Ranking antibody Fv variants against a Sel1 repeat family protein

The starting design is an antibody Fv that sits on a mostly helical surface of a Sel1 repeat family protein, with the heavy chain making most of the contact and the light chain touching one edge. All structures and effects here come from a computational model's assessment of the interface, and none is measured.

Target sequence: MRNRFVVMLLTSAVALSASFAQAATRSNGPIEMAKVEDPASEMKCLEAFVNSEFDFAHSLCLSLAQQGMPDAQLVTGLMYALGEGTEQNSNLAKLWLKEAVRNGSLEAKEALVDLKLAD

Starting design: VH: EVQLVQSGAEVKKPGESLKISCKGSGYKFLFRYIGWVRQMPGKGLEWMGDIDPSNSQTTYSEKFKVQVTISADKSISTAYLQWSSLKASDTAMYYCARLRGFIRIPPGYVAHYWGQGTLVTVSS VL: DIVMTQTPLSLSVTPGQPASISCRSSQSLLDSEGDTYLHWYLQKPGQSPQLLIYKVSDRFSGVPDRFSGSGSGTDFTLKISRVEAEDVGVYYCSQSLQYPPTFGQGTKVEIK

Predicted structure:
């Protein structure tokens, strides 16, 4: 159980996170249904982050980011950049912020510049 | 479309209190800093202070630190600039601005979008 | 506070001719990461200020390419390659390296 969880997190961080996020944003399957059903869940992710509930925010926002939700991808990227609710990780921050940009987040584009993570 | 709409012009007397407003729309209000800038008649621009509306943390230029209070009501996407006792020298145009950057990242203190301004006239 | 000094304070330009505004800071605006925190705003008559140039040379969205910024360290320049009637107003340089952000005195640009 712990080993599967760790492997899934690492795999999501390096390769599967970007691929999963792309598939989630383009698919008409379960991810599209979750997007229709969960505008309140994305708002809850943002509110948790703003209220400094970082362990909860990281868990919820990462799950929603993996489903292709661009504001959750933005917050997840920021949490990795700042070490909030997770260990600071600039590579994961860059990956999630770039995915949010790909999904139309102007905020994430600005964040990449301000965090000195833009290529 | 990002918009910052400020409350209307004010004519006040010395010693009166005043609270002017800046309502943001077209973006996620909680995630962006709001700054306040003073322009005295015929003069340049002066940074007064700014607020993170998510947690109400404020930063003030030293000149204004005891002169004004900056606050926000996130439930109605509105920032405020407030005086407890106006002076004639407070006669100026006051602008709010949405800053570049996202909260929790140190703001670049660059004003991307500006309100239309609120003229405050304080005369006896 | 970082003092920003603009020259000239007033500029009268024949339409279609270039204009140049200088800005000098009391200390370097370069940070340890190689970014320079110098910006330009325009305040047209009766309007709010608007951002023109971010970080020395990056034009803000919708700003025409006749506006360009340059400089480094403490010395910066805004150039308008061909001044148009709509370019009249007061131009301000600003630094955001050190809180509080501070502004130059402004340069009033008018048409002859």
């Amino acid at each position: 159980m712990r080993n599967r969880f760790v492997v899934m997190l690492l795999t999501s961080a390096v390769a599967l996170s970007a691929s999963f996020a792309q598939a989630a944003t383009r698919s008409n399957g379960p991810i599209e249904m979750a997007k229709v059903e969960d505008p309140a869940s994305e708002m809850k992710c943002l509110e948790a982050f703003v209220n400094s509930e970082f362990d909860f925010a990281h868990s919820l926002c990462l799950s929603l980011a993996q489903q292709g939700m661009p504001d959750a991808q933005l917050v997840t990227g920021l949490m990795y950049a700042l070490g909030e609710g997770t260990e600071q990780n600039s590579n994961l921050a860059k990956l999630w912020l770039k995915e949010a940009v790909r999904n139309g987040s102007l905020e994430a584009k600005e964040a990449l510049v301000d965090l000195k993570l833009a290529d | 479309e990002v918009q910052l709409v400020q409350s209307g012009a004010e004519v006040k007397k010395p010693g009166e209190s005043l609270k002017i407003s800046c309502k943001g729309s077209g973006y996620k209000f909680l995630f962006r800093y709001i700054g306040w800038v003073r322009q005295m008649p015929g003069k340049g621009l002066e940074w007064m202070g700014d607020i993170d509306p998510s947690n109400s943390q404020t930063t003030y230029s030293e000149k204004f630190k005891v002169q004004v209070t900056i606050s926000a009501d996130k439930s109605i996407s509105t920032a405020y600039l407030q005086w407890s006792s106006l002076k004639a020298s407070d006669t100026a145009m006051y602008y709010c601005a949405r800053l570049r950057g996202f909260i929790r990242i140190p703001p670049g203190y660059v004003a991307h979008y500006w309100g239309q301004g609120t003229l405050v006239t304080v005369s006896s | 506070d970082i003092v920003m000094t603009q020259t000239p304070l007033s500029l009268s330009v024949t339409p279609g001719q270039p204009a140049s505004i200088s800005c000098r800071s009391s200390q370097s605006l370069l940070d340890s990461e190689g970014d320079t925190y110098l910006h330009w705003y325009l305040q047209k008559p009766g309007q709010s200020p608007q951002l023109l140039i971010y970080k020395v040379s990056d034009r803000f969205s919708g700003v025409p390419d006749r506006f360009s910024g340059s400089g480094s360290g403490t010395d910066f320049t805004l150039k308008i390659s061909r001044v148009e009637a709509e370019d009249v107003g007061v131009y301000y340089c600003s630094q955001s390296l050190q809180y509080p952000p501070t502004f130059g005195q402004g340069t009033k640009v008018e048409i002859k």

Binder residues carry H: for the heavy chain or L: for the light chain, and target residues have no prefix. Numbering runs sequentially along each chain, with no antibody scheme applied.

In CDR-H1, H:F31 lies on L46, F49 and V50, while H:K28 and H:R32 form salt bridges with D71 and E110 respectively. H:S54 of CDR-H2 rests against V50. CDR-H3 puts H:F102, H:I103 and H:I105 on largely hydrophobic surface, and pairs H:R100 with D114 and H:R104 with E84. The light chain gathers around K116. This design is the first baseline, and a variant replaces the baseline only by ranking above it.

The first variant is H:F31M in CDR-H1, and it is predicted to bind tighter than the baseline. The phenylalanine touches L46, F49 and V50, whereas the methionine keeps only F49. Elsewhere, H:F102 picks up A111. The local contacts alone don't explain the gain, though a flexible hydrophobic chain may let the neighbouring loops settle more easily than a rigid ring does. H:F31M is carried forward.

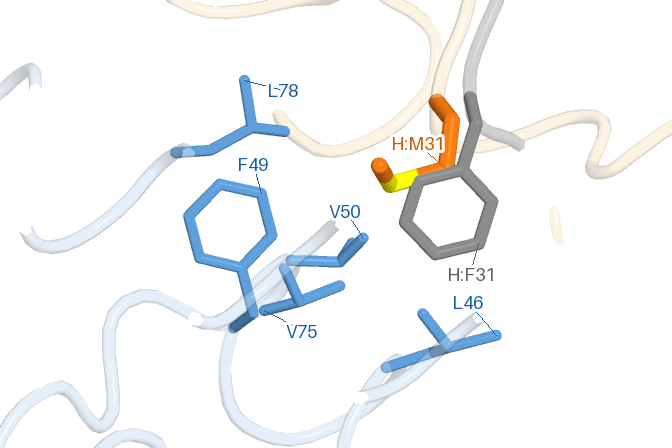
H:F31M beside target L46, F49, V50, V75 and L78, with the old side chain in gray, the new one in orange and target residues in blue. Only one of the repeated predictions is pictured each time, with dashes for its possible hydrogen bonds; the description keeps to bonds found in a majority of the models.

Combining H:M31G with H:G101S in CDR-H3 gives a far worse predicted binder than the baseline. Beforehand, H:M31 leans on F49 and H:G101 just grazes D114. The variant cannot be placed reliably on the target, so there are no new contacts to read. Glycine at H:31 removes a hydrophobic side chain and may loosen the loop, while serine at H:101 could restrict a backbone shape that glycine allows. Either could be responsible, and neither is kept.

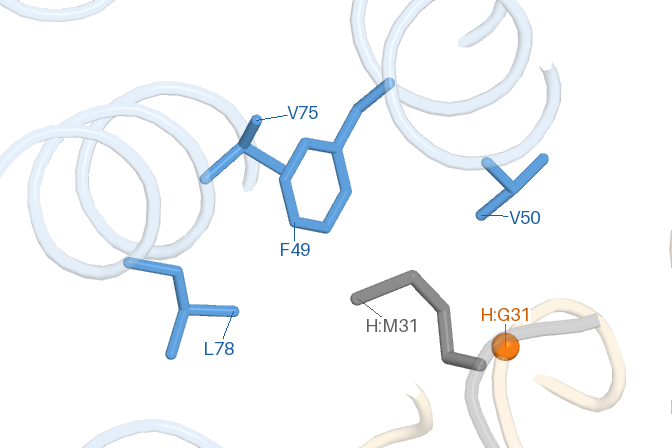
H:M31G with target F49, V50, V75 and L78.

For H:R100N with H:F102K, both in CDR-H3, the computed change in binding is a decrease. The arginine lies along E110 and forms a salt bridge with D114, which the shorter, neutral asparagine hardly reaches. The phenylalanine sits against L74, E107 and A111, but the lysine moves to V50 and hydrogen bonds to its backbone. As the pose shifts, H:R104 loses its bond to the F49 backbone and its contact with F54. A new salt bridge from H:R98 to E110 apparently does not compensate. The effects of the two mutations can't be separated, and the baseline stands.

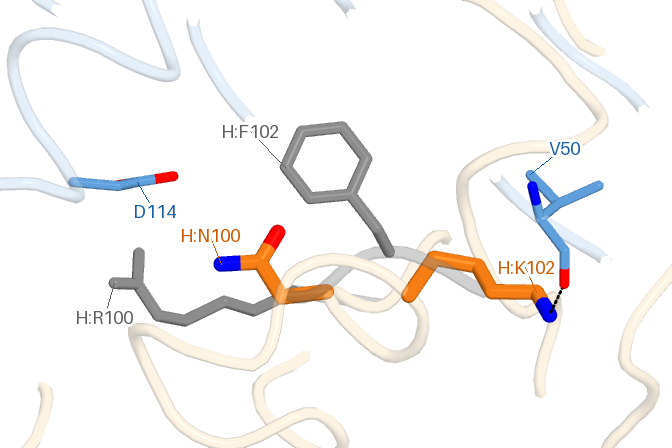
H:F102K and H:R100N with target V50 and D114, the old binder overlaid on the new pose.

With H:R104I in CDR-H3 and L:D35E in CDR-L1, binding is expected to deteriorate. H:R104 does several jobs: it lies against F49 and F54, hydrogen bonds to S52 and the F49 backbone, and pairs with E84. Isoleucine offers only nonpolar contact, here with F49 and L82. On the light chain, the longer glutamate keeps the charge but loses the salt bridge to K116. The Fv also moves, taking H:F102 off L74 and E107. Lost polar pairing at either mutated site is a plausible cause, and both mutations are dropped.

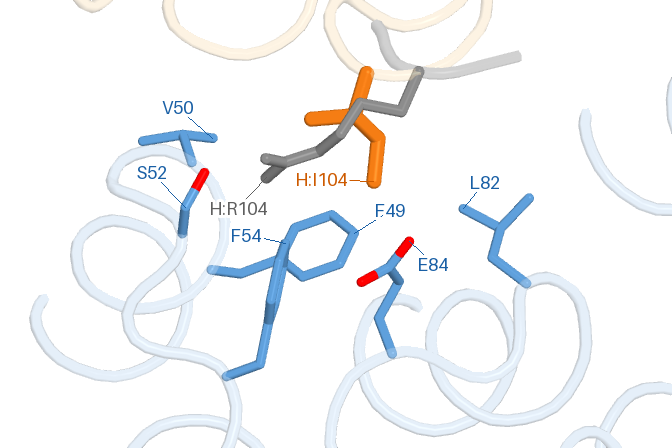
H:R104I among target F49, V50, S52, F54, L82 and E84.

Incorporating H:K28F in CDR-H1 is predicted to boost affinity by a large margin. The lysine touches L46 and forms a salt bridge with D71. In a shifted pose, the phenylalanine instead spreads across M43, L46, E47 and V50, a mostly hydrophobic helix face. Covering that surface is probably worth more than the ion pair, whose charges must shed water to meet. H:K28F joins H:F31M in the baseline.

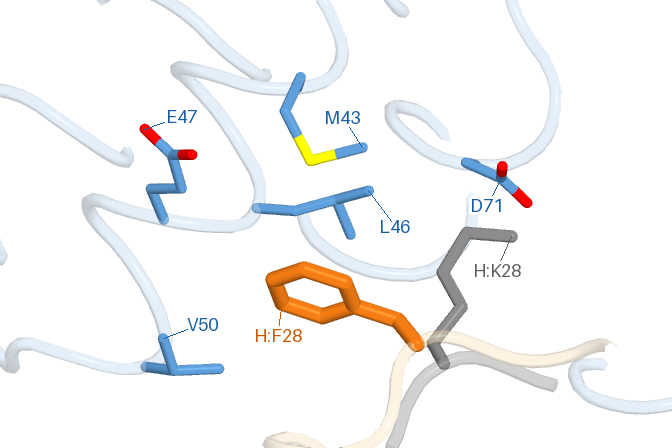
H:K28F with target M43, L46, E47, V50 and D71.

Set against this baseline, H:S54Y in CDR-H2 is modelled as binding more weakly. Serine simply rests on V50. Tyrosine retains that contact and also reaches N51, where it makes a hydrogen bond, and H:R32 gains contact with E107. These additions don't account for a loss. The pose does shift, so the Fv may be giving up a better fit to make room for the ring. Serine stays.

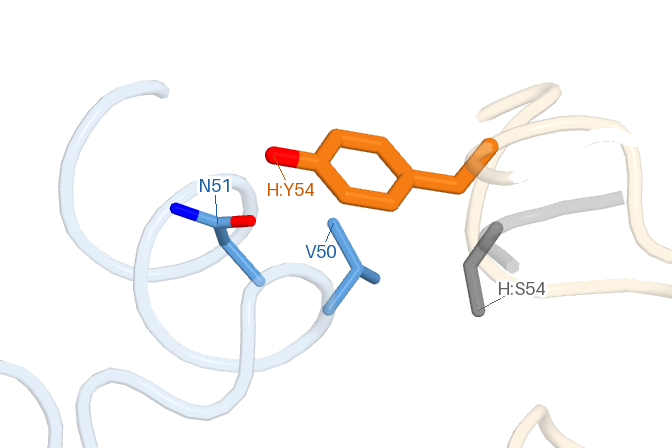
H:S54Y next to target V50 and N51.

H:L30F in CDR-H1 makes a much worse binder than the baseline in the prediction. Leucine touches only V50, while the new ring covers M43, L46, E47 and V50, the very patch that H:F28 occupies in the baseline. The pose changes, and H:F28 gives up E47 and V50 and moves toward D71. It looks as though the two rings compete for one surface, at a cost that new hydrogen bonds from H:R104 to S52 and H:H112 to E110 do not repay. Leucine is retained.

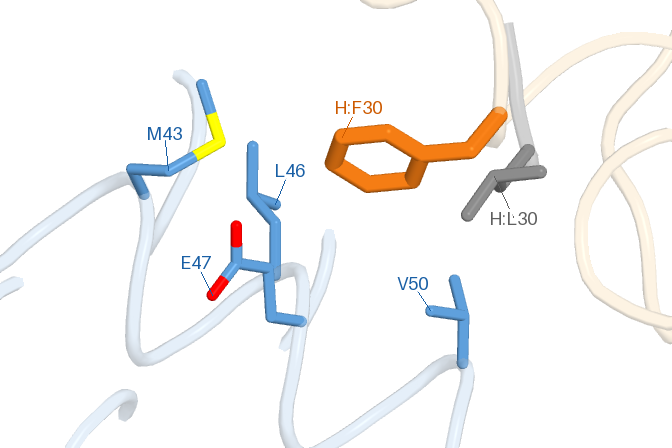
H:L30F with target M43, L46, E47 and V50.

For H:R32H in CDR-H1 together with H:G101Y in CDR-H3, the predicted effect is a large decrease in binding. In the baseline, H:R32 forms salt bridges with E107 and E110. Histidine, shorter and mostly uncharged, only brushes E107. The tyrosine finds no stable partner, where glycine lightly touches D114. In the altered pose, H:F102 leaves L74 and L78, and L:E33 leaves K116. Removing a positive charge from an acidic patch is a likely cost, but bulk at H:101 could also distort the loop. Neither mutation is carried forward.

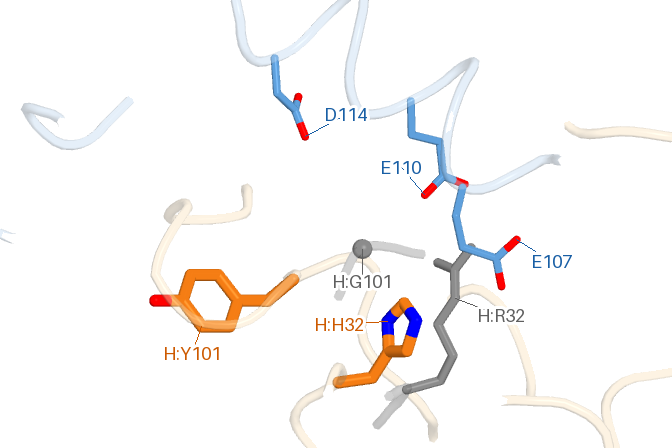
H:R32H and H:G101Y with target E107, E110 and D114.

With H:Y27K in CDR-H1 and H:G108N in CDR-H3, binding is expected to improve. Neither original residue makes lasting contact with the target. The new lysine lies on L46 and forms a salt bridge with D71, much as H:K28 does in the starting design, and the asparagine hydrogen bonds to D114. The pose adjusts, with H:F28 trading M43, E47 and V50 for D71, L74 and E107. CDR-H1 now supplies both an aromatic ring and a charged partner for D71, which may help, although the gain cannot be assigned to either mutation alone. Both enter the baseline.

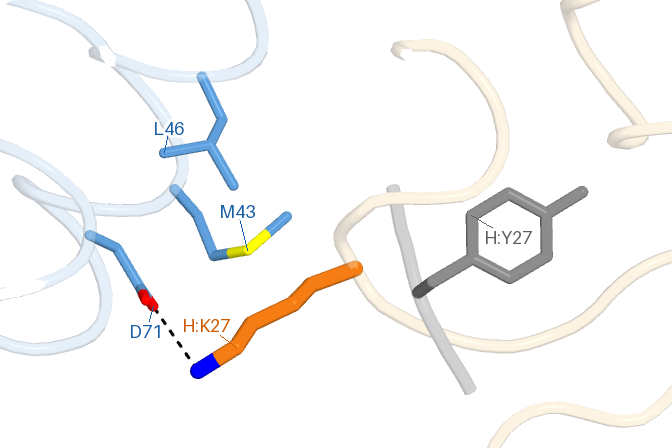
H:Y27K with target M43, L46 and D71, the old binder overlaid on the new pose.

Introducing H:S54H is predicted to reduce affinity sharply. Where serine only touches V50, histidine contacts V50 and N51 and hydrogen bonds to N51 and the V50 backbone. However, the framework residue H:K74 loses its own hydrogen bond to N51, H:I103 comes off F49, and H:N108 loses its bond to D114. As with tyrosine, a larger side chain here seems to buy local contact at the expense of the wider fit. The baseline is unchanged.

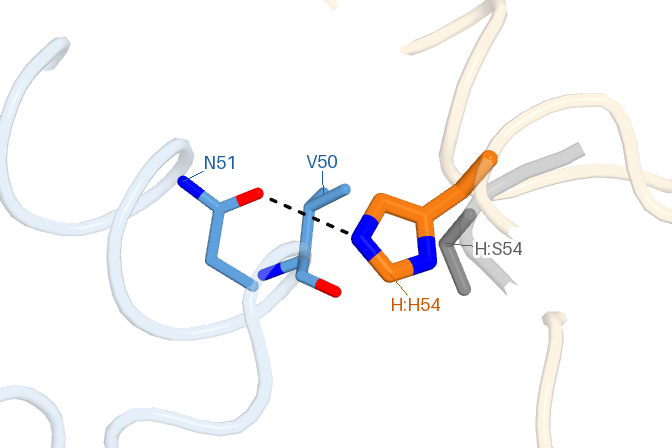
H:S54H next to target V50 and N51.

The variant pairing H:S54H with H:H112S in CDR-H3 loses predicted affinity. Histidine at H:54 again bonds to N51 and the V50 backbone, and again H:K74 loses N51 and H:I103 loses F49. Serine at H:112 gives up the histidine's contact with E110, and H:F102 slips off A111. The drop is milder than for H:S54H alone, so H:H112S may soften it, but the contacts don't show how. Neither is kept.

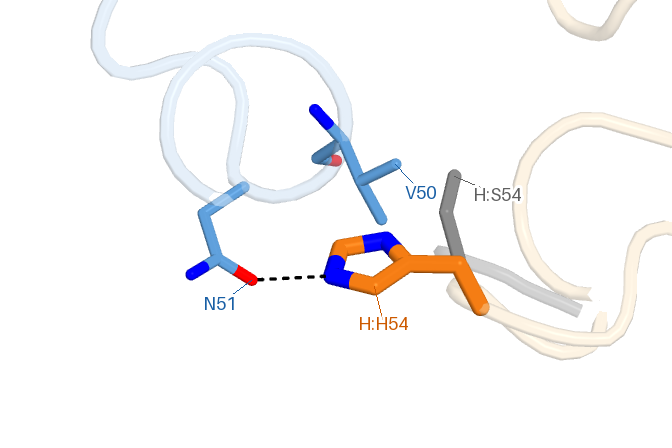
H:S54H, from the variant that also carries H:H112S, with target V50 and N51.

When H:S54H comes with H:I103P in CDR-H3, the variant is computed to bind far more weakly than the baseline. The histidine touches V50 and N51 and bonds to the V50 backbone, while proline retains the isoleucine's contact with F49. H:K74 once more loses N51. On the light chain, the salt bridge from L:D31 and the hydrogen bond from L:Y37, both to K116, also go. H:S54H is very costly by itself, so this pair says little about the proline. Both are left out.

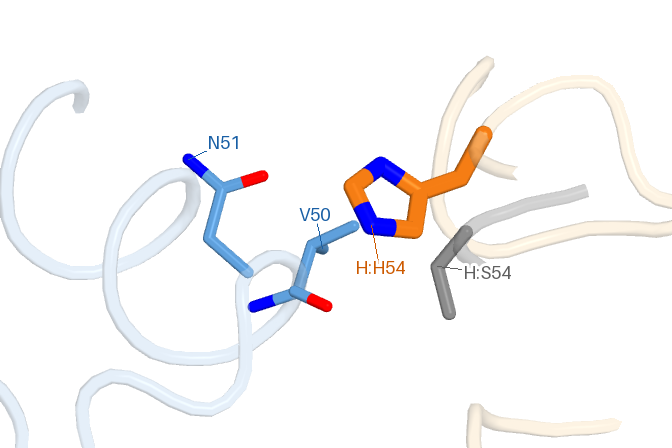
H:S54H, from the variant that also carries H:I103P, with target V50 and N51.

On its own, H:I103P is a far worse predicted binder than the baseline. Both residues touch F49, and changes elsewhere are modest: H:K27 leaves L46, H:R104 lies against E84, and L:K55 comes close to the like charge of K116. That hardly explains so large a loss. Proline restricts the backbone and lacks an amide hydrogen, so it may strain the stretch of loop that presents H:F102 and H:R104. Isoleucine stays.

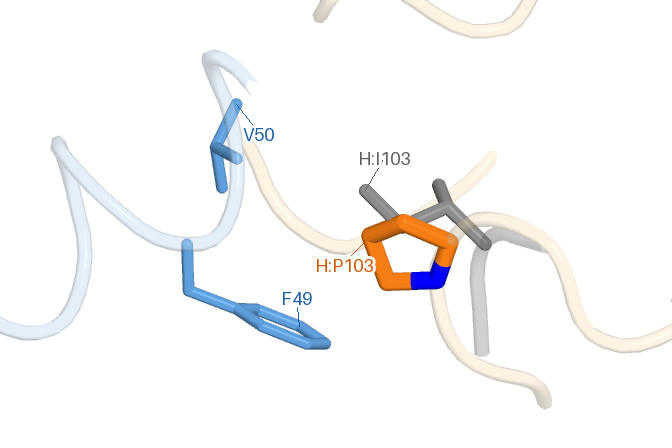
H:I103P with target F49 and V50.

For H:F102V in CDR-H3, modelled binding decreases. The phenylalanine spans L74, L78, E107 and A111, whereas valine reaches only F49 and L78. Its neighbours are affected too, with H:I103 losing F49 and H:R104 losing F54. Valine is still hydrophobic, which suggests that the size and reach of the ring matter here, and that fits the earlier variant carrying lysine. The baseline keeps phenylalanine.

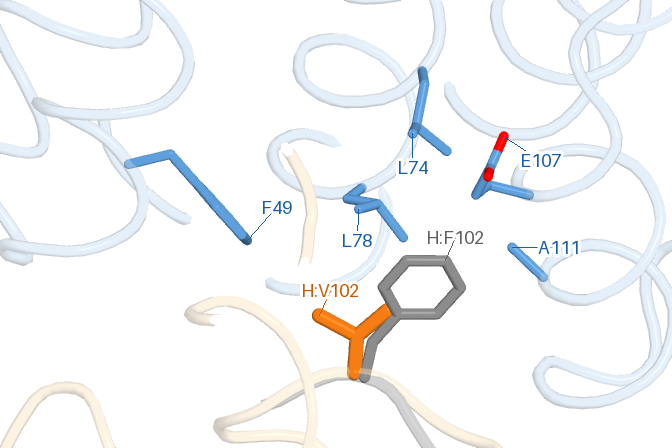
H:F102V among target F49, L74, L78, E107 and A111.

With H:I105V, also in CDR-H3, binding is expected to stay about the same. Valine sits against L82 and L115 just as isoleucine does, so the extra carbon appears to add little. With no clear advantage, the mutation is not carried forward.

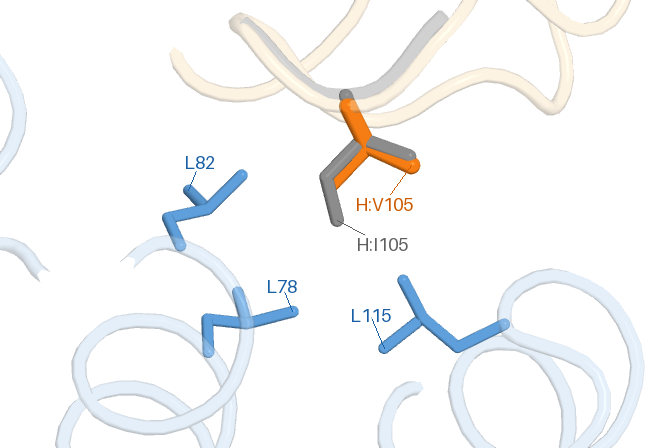
H:I105V with target L78, L82 and L115.

The best design of the series carries H:Y27K, H:K28F, H:F31M and H:G108N. It is predicted to bind far better than the starting design, and its interface is modelled with confidence.

Final design: VH: EVQLVQSGAEVKKPGESLKISCKGSGKFFLMRYIGWVRQMPGKGLEWMGDIDPSNSQTTYSEKFKVQVTISADKSISTAYLQWSSLKASDTAMYYCARLRGFIRIPPNYVAHYWGQGTLVTVSS VL: DIVMTQTPLSLSVTPGQPASISCRSSQSLLDSEGDTYLHWYLQKPGQSPQLLIYKVSDRFSGVPDRFSGSGSGTDFTLKISRVEAEDVGVYYCSQSLQYPPTFGQGTKVEIK

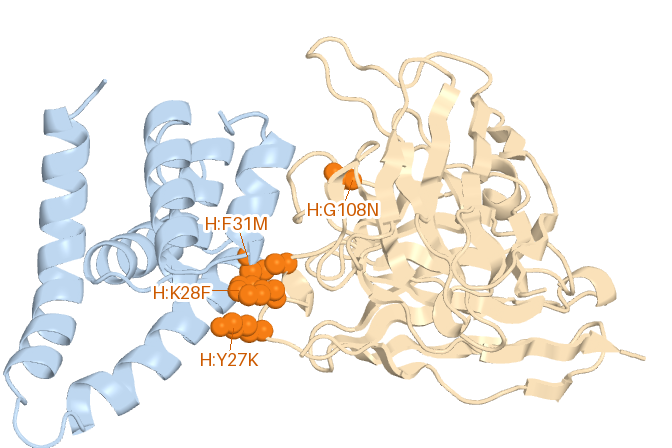
The whole final complex, with the target in pale blue, the binder in pale orange and the side chains that differ from the start as orange spheres.

Against this target, the predictions favor well-fitted hydrophobic side chains on the helices, flanked by charged and polar partners. The hydrophobic part is carried by aromatic rings at H:28, on L46 and L74, and at H:102, on L74, L78 and A111. Around them, the preferred residues are leucine at H:30 against V50, and methionine at H:31 and isoleucine at H:103 against F49. Either isoleucine or valine serves at H:105.

For the acidic residues, the favored design supplies positive side chains: H:K27 for D71, H:R32 for E110, H:R100 for D114 and H:R104 for E84. H:N108 adds a hydrogen bond to D114, and L:D31 and L:D35 meet the basic K116. Where these positions are mutated at all, it is alongside another mutation, so their individual worth is less certain.

The predictions disfavor a ring in place of the small serine at H:54, a competing ring at H:30, proline at H:103 and a small side chain at H:102. Replacing glycine at H:101 also fares poorly, though only paired mutations test it. At H:30 and H:54, bigger side chains touch more of the target yet lower the predicted affinity, so judge a mutation by what happens across the whole interface.